Researcher: The target is antibiotic biosynthesis monooxygenase from Gammaproteobacteria, possibly a single domain of it: MIYVTAELQIKPEVDLIQAKQQIQTFCSDMESEVGCVQATATYDVEDERRVILWERYQDQAAIEAHFAMPHTQAFIALGLTELVKATNSRF

The starting nanobody, numbered sequentially along its chain, is: QVQLQESGGGLVQPGGSLRLSCAASGDFDSVNVVGWYRQAPGHQRELVAVKTRHGFTYYTESVKGRFTISRDNARKMVYLQMNSLKPEDTAVYYCNAIRLDFSGGTMEPYFYWGQGTQVTVSS

Folding the sequences together gives this model.
């Protein structure tokens, strides 16, 4: 099991409500992936444009498959966020 | 760094075949995901086929059973075999590579694109 925290920054010109809706849809799509066990979006209590995605994958192959998914590439193409940092961890 | 150069596009009749090639230079061995995208005039770029290093593949529904993506690590090549071509397959085809850097306890994705090769299917 690989745990990922992905910090995203919602761009200032992007509508916050739209961004949250698209992020929620993306998380639902991620959980449809065979190897993605969890995808949960949380928002910084002082700045809702700072997002932490809490993700769990079965293994590194599942992370690779995640980047290969059409819904992942579609979300990136929307250009709503920038990836600030993604940290991988395990017990 | 990875650089990608496509070749093998051209004009072909409906029902024909083409094999697209994508020559990689640089650190291709570190690439985790390879893919082919296409863009027709007036349309957004769409995913055609993708393959991960661990063997996962995906094909968009309109090409499933007709197209095959493959990767040759020794030759640093990615291929797209396109059979039973149709006019709606007409597009610029782009090779894509994704490297996932896991060093230092972080994950950093790097995306690489070729310049594209034109495929035209017409009678």
């Amino acid at each position: 099991m690989i745990y990922v925290t992905a910090e995203l920054q919602i761009k200032p010109e992007v509508d916050l409500i739209q961004a949250k809706q698209q992020i929620q849809t993306f998380c639902s799509d991620m959980e449809s992936e065979v190897g993605c066990v969890q995808a949960t979006a949380t928002y910084d209590v002082e700045d809702e444009r700072r997002v932490i995605l809490w993700e769990r994958y079965q293994d590194q192959a599942a992370i690779e498959a995640h980047f290969a998914m059409p819904h992942t590439q579609a979300f990136i193409a929307l250009g709503l966020t920038e990836l600030v940092k993604a940290t991988n961890s395990r017990f | 760094q990875v650089q990608l150069q496509e070749s093998g596009g051209g004009l072909v009749q409906p029902g024909g075949s083409l094999r697209l090639s994508c020559a990689a230079s640089g650190d291709f061995d570190s690439v985790n995901v390879v893919g082919w995208y296409r863009q027709a005039p007036g349309h957004q770029r769409e995913l055609v086929a993708v393959k991960t290093r661990h063997g996962f593949t995906y094909y968009t529904e309109s090409v499933k059973g007709r197209f095959t993506i493959s990767r040759d690590n020794a030759r640093k090549m990615v291929y797209l075999q396109m059979n039973s071509l149709k006019p709606e397959d007409t597009a610029v085809y782009y090779c894509n590579a994704i490297r996932l850097d896991f060093s230092g306890g972080t994950m950093e994705p790097y995306f690489y694109w070729g310049q594209g090769t034109q495929v035209t299917v017409s009678s």

Modeller: The structures and outcomes here are computed predictions, plausible but never measured.

Researcher: What does N32Y/V50G do to binding?

Modeller: It impairs predicted binding. In the binder's CDR1, Tyr32 still touches the target's Glu64 but loses the hydrogen bond Asn32 makes. In CDR2, Gly50 has no side chain to reach the target's Ala68. Either loss could matter.

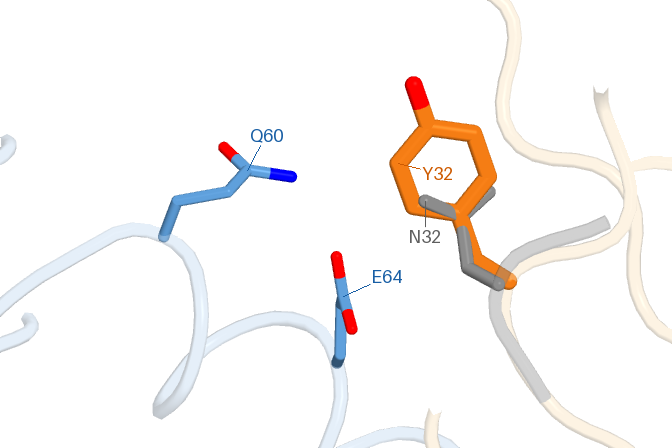
N32Y beside the target's Gln60 and Glu64, with the old side chain gray, the new one orange and target residues blue. The close-ups each come from a single predicted structure, whose polar contacts are dashed; the discussion ignores those that don't recur across predictions.

Researcher: G105S/M107I: keep or toss?

Modeller: Keep; predicted binding improves, making this the current lead. Both CDR3 positions retain their backbone hydrogen bonds to a target strand, 105 with Asn88 and 107 with Ala86. Ile107 trades methionine's packing against the target's Phe67 and Ala86 for Val4 and Asn88. Its branched shape may suit the strand, though the credit cannot be divided.

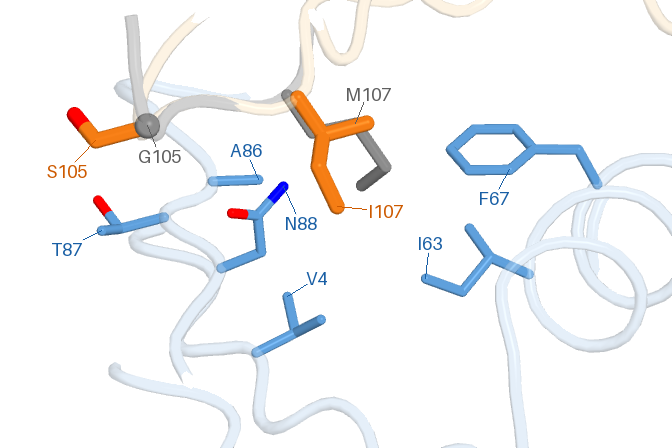
G105S/M107I with the target's Val4, Phe67, Ala86 and Asn88.

Researcher: Does V33I sacrifice binding strength?

Modeller: No, predicted strength improves, and it joins the current lead. In CDR1, Val33 reaches only the target's Ala68, whereas Ile33 also meets Glu64 and Phe67. The extra carbon probably fills space along that helix.

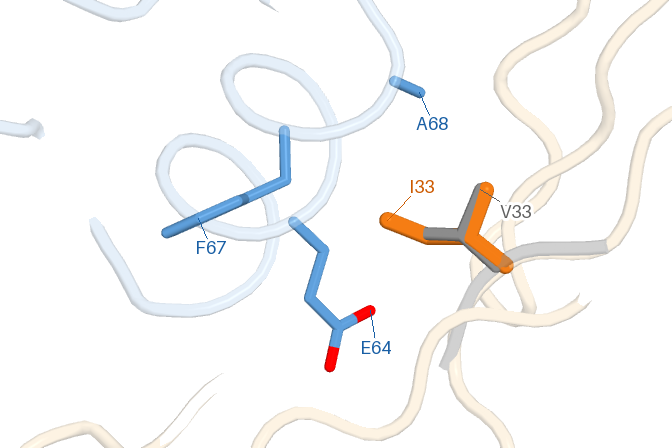
V33I against the target's Glu64, Phe67 and Ala68.

Researcher: How would you classify F102M/G104A?

Modeller: Affinity-reducing, by prediction. The binder's Phe102 rests against the target's Gln60 and Ile63, while Met102 keeps only Gln60. Position 104 just grazes the target's Asn88 either way, so the missing ring is the likelier cause.

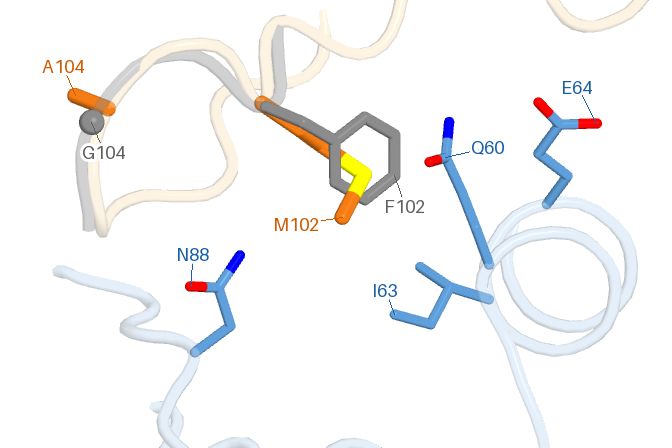
F102M/G104A near the target's Gln60, Ile63 and Asn88.

Researcher: Does L100M/I107V reduce affinity?

Modeller: Yes, the predicted drop is large. In CDR3, Met100 keeps leucine's contact with the target's Phe67 but loses Glu64. The shorter Val107 gains the target's Ala86 but misses Val4 and Ile63, suggesting poorer hydrophobic filling.

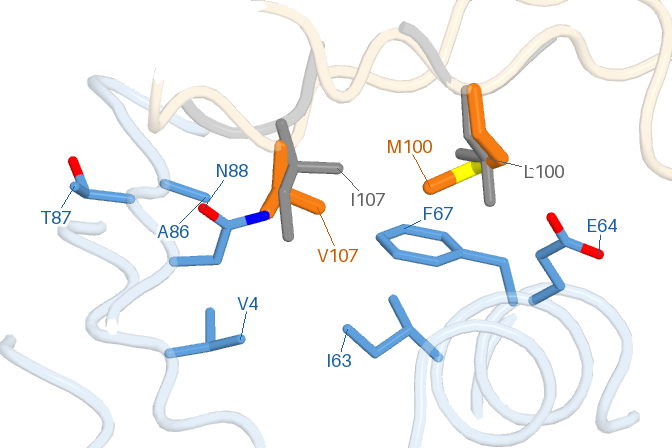
L100M/I107V with the target's Val4, Ile63, Glu64 and Phe67.

Researcher: Should I33L/I98F go into affinity maturation?

Modeller: No; it is expected to undermine binding badly. Phe98 in CDR3 engages the target's Phe67 more than isoleucine does, but Leu33 loses Glu64, and the binder's Phe56 leaves the target's Ala65 and Met69. The new shapes may shift the binder along the helix.

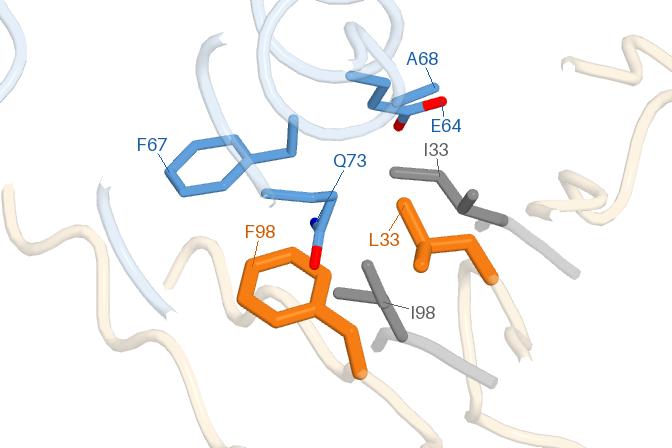
I33L/I98F around the target's Glu64, Phe67 and Ala68.

Researcher: What is the effect of I107R?

Modeller: It greatly impairs predicted binding. Arg107 hydrogen-bonds to the target's Asn88, but gives up Val4, Ile63 and the backbone bond to Ala86. The binder's Ser105 switches its backbone partner from Asn88 to Ala86. A long, charged side chain seems to disturb the strand pairing at this hydrophobic spot.

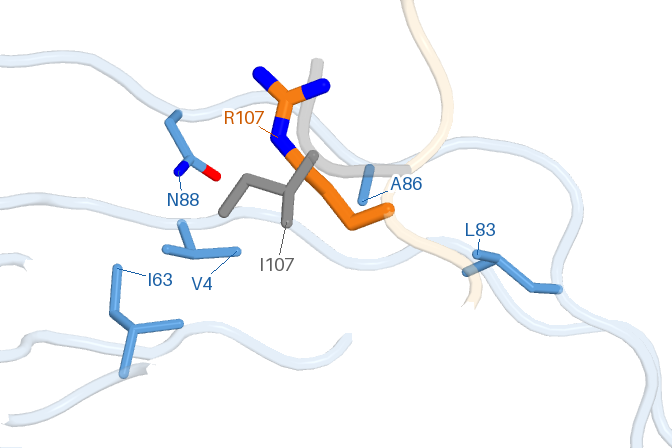
I107R near the target's Val4, Ile63, Ala86 and Asn88.

Researcher: Keep or toss F102V/I107R?

Modeller: Toss; modelled binding is much worse. Val102 only brushes the target's Gln60 and loses Ile63, Arg107 makes only glancing contacts, and the backbone bonds to the target's Ala86 and Asn88 disappear. Arginine alone already causes a large drop, so valine's share is unclear.

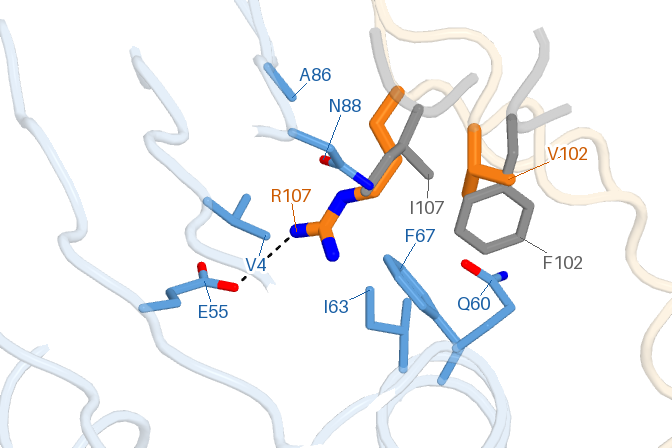
F102V/I107R with the target's Val4, Gln60, Ile63 and Ala86.

Researcher: Does H54W/S105Y cost binding strength?

Modeller: Yes, a great deal, by prediction. Trp54 in CDR2 keeps histidine's contact with the target's Ala61 and adds a hydrogen bond to Glu64. Tyr105 retains its backbone bond and gains the target's Lys85 and Thr87. These richer contacts don't explain the result.

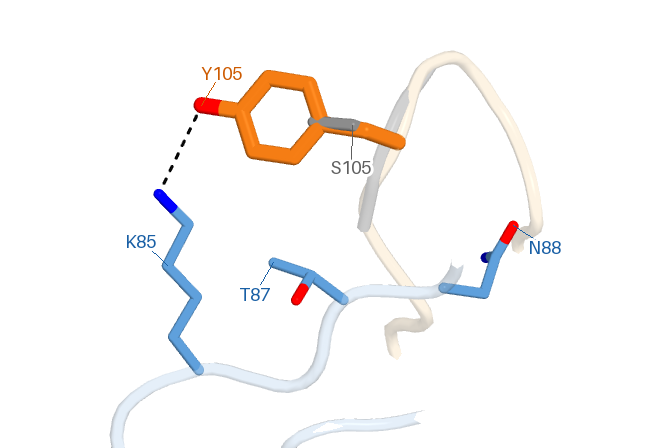
S105Y beside the target's Lys85, Thr87 and Asn88.

Researcher: Is I107F/F111D affinity-enhancing, affinity-reducing or neutral?

Modeller: Strongly affinity-reducing in the model. Phe107 keeps the backbone bond but exchanges the target's Val4 and Ile63 for Phe67 and Ala86. Later in CDR3, Asp111 loses phenylalanine's contact with the target's Ile76. A ring may fit poorly at 107, and a charge is an unlikely partner for isoleucine.

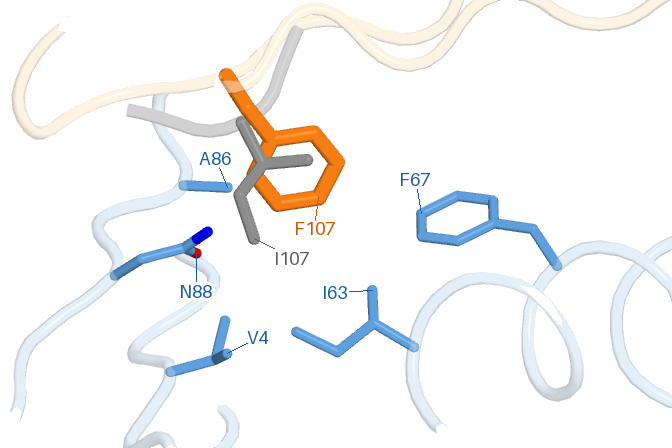
I107F among the target's Val4, Ile63, Phe67 and Ala86.

Researcher: Does I98N/P109I lower affinity?

Modeller: Yes, it lowers predicted affinity. Asn98 loses isoleucine's faint contacts with the target's Phe67 and Gln73. The binder's Pro109 spans the target's Phe67 and Leu83, whereas Ile109 reaches only Phe67. Proline's rigidity may also help shape CDR3.

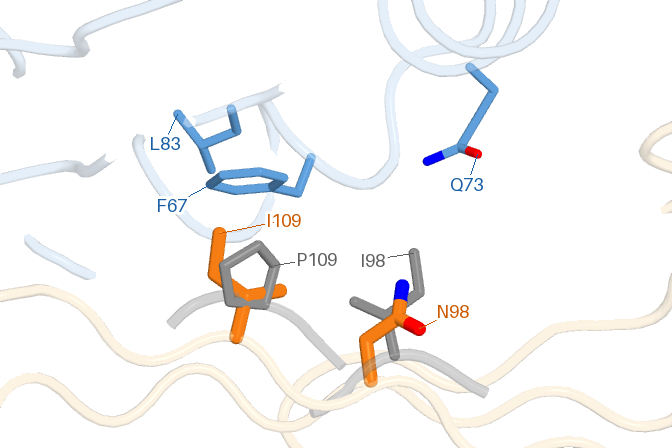
I98N/P109I near the target's Phe67, Gln73 and Leu83.

Researcher: Is F56M/L100W one for the maturation round?

Modeller: No; predicted binding is far worse, and the binder cannot be placed reliably. In the current lead, Phe56 covers the target's Ala65, Ala68 and Met69, and Leu100 meets Glu64 and Phe67. Losing that ring or crowding in tryptophan could be responsible, but the new contacts are unknown.

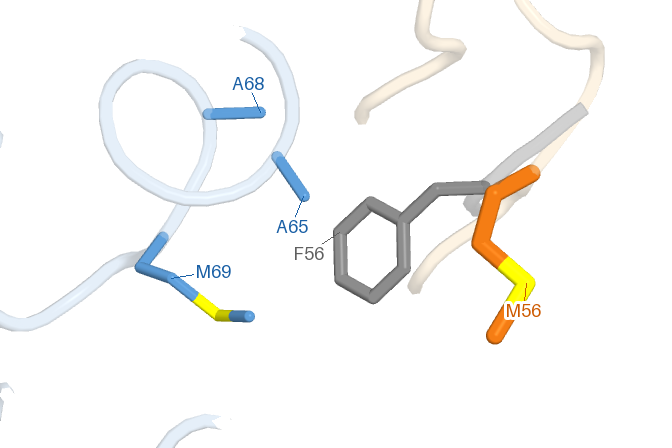
F56M, laid onto the earlier design's pose, beside the target's Ala65, Ala68 and Met69.

Researcher: How does S105G/F111Y affect binding?

Modeller: It enhances predicted binding and becomes the current lead. The restored Gly105 keeps the backbone bond to the target's Asn88, so serine is unnecessary for it. Tyr111 lies lightly against the target's Phe67, Gln73 and Ile76, where phenylalanine presses on Ile76. The binder's Ile107 gains Phe67, which may explain the improvement.

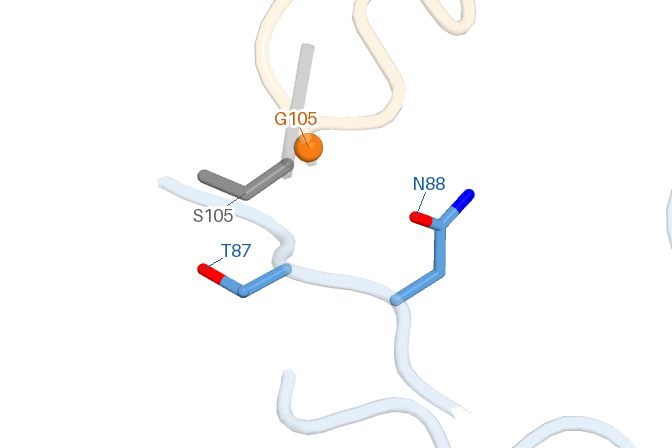
S105G beside the target's Thr87 and Asn88.

Researcher: L100I/F102G: keep or toss?

Modeller: Toss; predicted binding falls sharply. Ile100 preserves leucine's contacts with the target's Glu64 and Phe67, but Gly102 abandons Gln60 and Ile63. Removing the ring probably leaves that patch uncovered and loosens the loop.

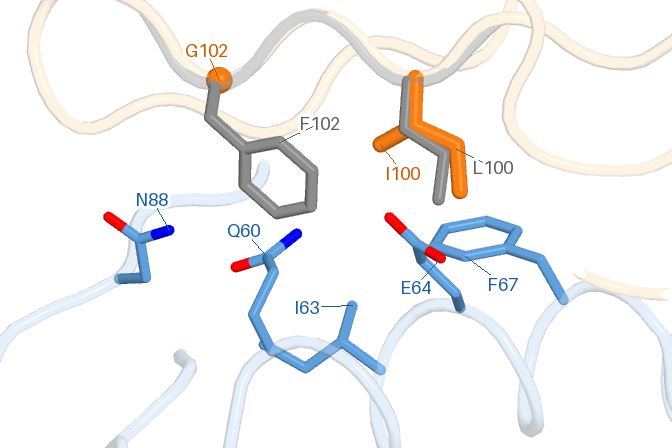
L100I/F102G with the target's Gln60, Ile63, Glu64 and Phe67.

Researcher: Is any strength sacrificed with L100A/Y111F?

Modeller: Yes, predicted strength drops steeply, with no dependable binding arrangement. Earlier leads tolerate Phe111, so suspicion falls on Ala100, probably too short to replace leucine against the target's Glu64 and Phe67.

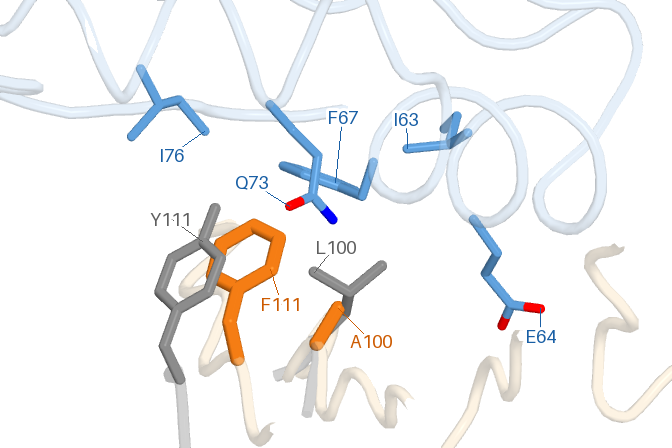
L100A/Y111F near the target's Glu64, Phe67 and Ile76.

Researcher: Which class does G105H/I107T fall into?

Modeller: Affinity-reducing, as computed. His105 maintains the backbone bond to the target's Asn88. Thr107 keeps the target's Ile63 and Phe67 and hydrogen-bonds to Asn88, but loses Val4 and the backbone bond to Ala86. A small polar residue seems a poor replacement there.

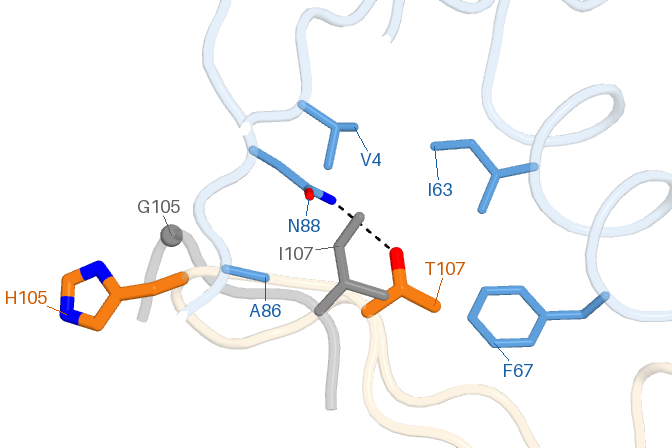
G105H/I107T with the target's Val4, Ile63, Ala86 and Asn88.

Researcher: Does F102Q reduce affinity?

Modeller: Yes, predicted affinity is much lower. Gln102 hydrogen-bonds to the target's Gln60 in place of the ring's packing, and both it and the binder's Ile107 lose the target's Ile63. This lone substitution suggests that hydrophobic coverage is worth more here than a polar bond.

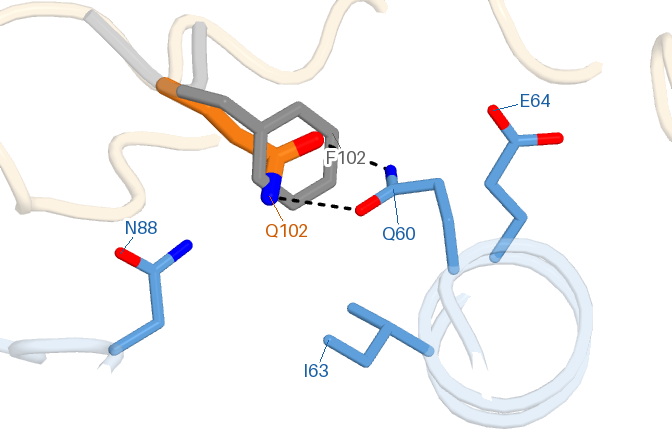
F102Q beside the target's Gln60 and Ile63.

Researcher: Should T52I/T106V go forward?

Modeller: No; it is predicted to weaken binding greatly. Both threonines touch the target only lightly. Ile52 in CDR2 now presses against the target's Glu64 and Ala65, and Val106 in CDR3 against Leu83. However, the binder's Asn32 loses its packing with Glu64 and His54 with Ala61, so the added bulk at 52 may displace its neighbours.

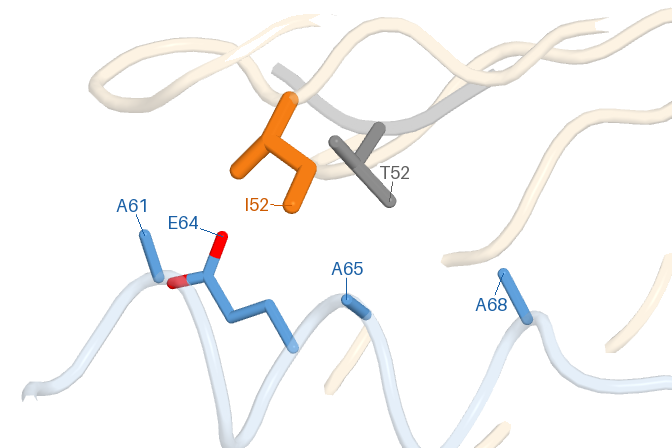
T52I near the target's Ala61, Glu64, Ala65 and Ala68.

Researcher: What does D29L/V50D do?

Modeller: It enhances predicted binding and becomes the current lead. Position 29 in CDR1 has no lasting target contact with either residue, and Asp50 meets the target's Ala68 as valine does. The binder's Ile33 even loses the target's Glu64, so the contacts don't explain the gain.

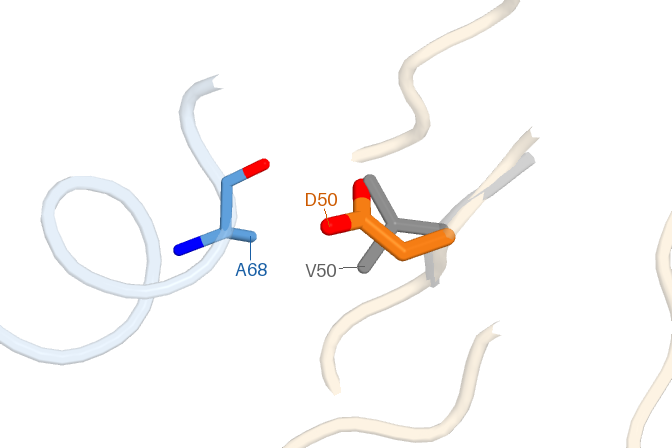
V50D beside the target's Ala68.

Researcher: Which design is best overall?

Modeller: That last variant, carrying D29L/V33I/V50D/M107I/F111Y relative to the start. Its predicted binding is far better, and its interface is modelled confidently.

The final sequence is: QVQLQESGGGLVQPGGSLRLSCAASGDFLSVNIVGWYRQAPGHQRELVADKTRHGFTYYTESVKGRFTISRDNARKMVYLQMNSLKPEDTAVYYCNAIRLDFSGGTIEPYYYWGQGTQVTVSS

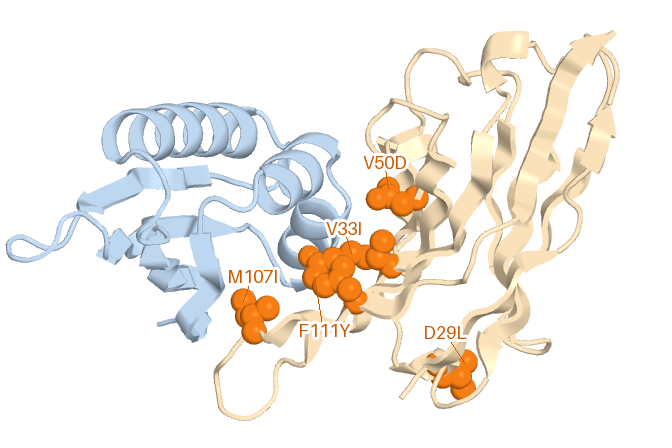
The final complex, with the target pale blue, the binder pale orange and side chains that differ from the start as orange spheres.

Researcher: What does this target want from a binder?

Modeller: The predictions favor hydrophobic coverage of its helix around Ile63, Phe67 and Ala68, together with backbone pairing to its strand at Ala86 and Asn88. In the binder, Ile107 serves both, with a branched side chain that also reaches the target's Val4. Position 102 favors an aromatic ring, 33 isoleucine, and 105 needs no side chain. Leu100, Pro109 and Phe56 look worth preserving, though their replacements all come paired with other substitutions.

Around that core, the binder's Asn32, Arg53 and His54 give the target's Glu64 polar partners, while Leu47 and Tyr58 flank its Pro70. The predictions argue against charge at 107, smaller or polar residues at 102 and 107, and added bulk that gains contacts while unsettling its neighbours.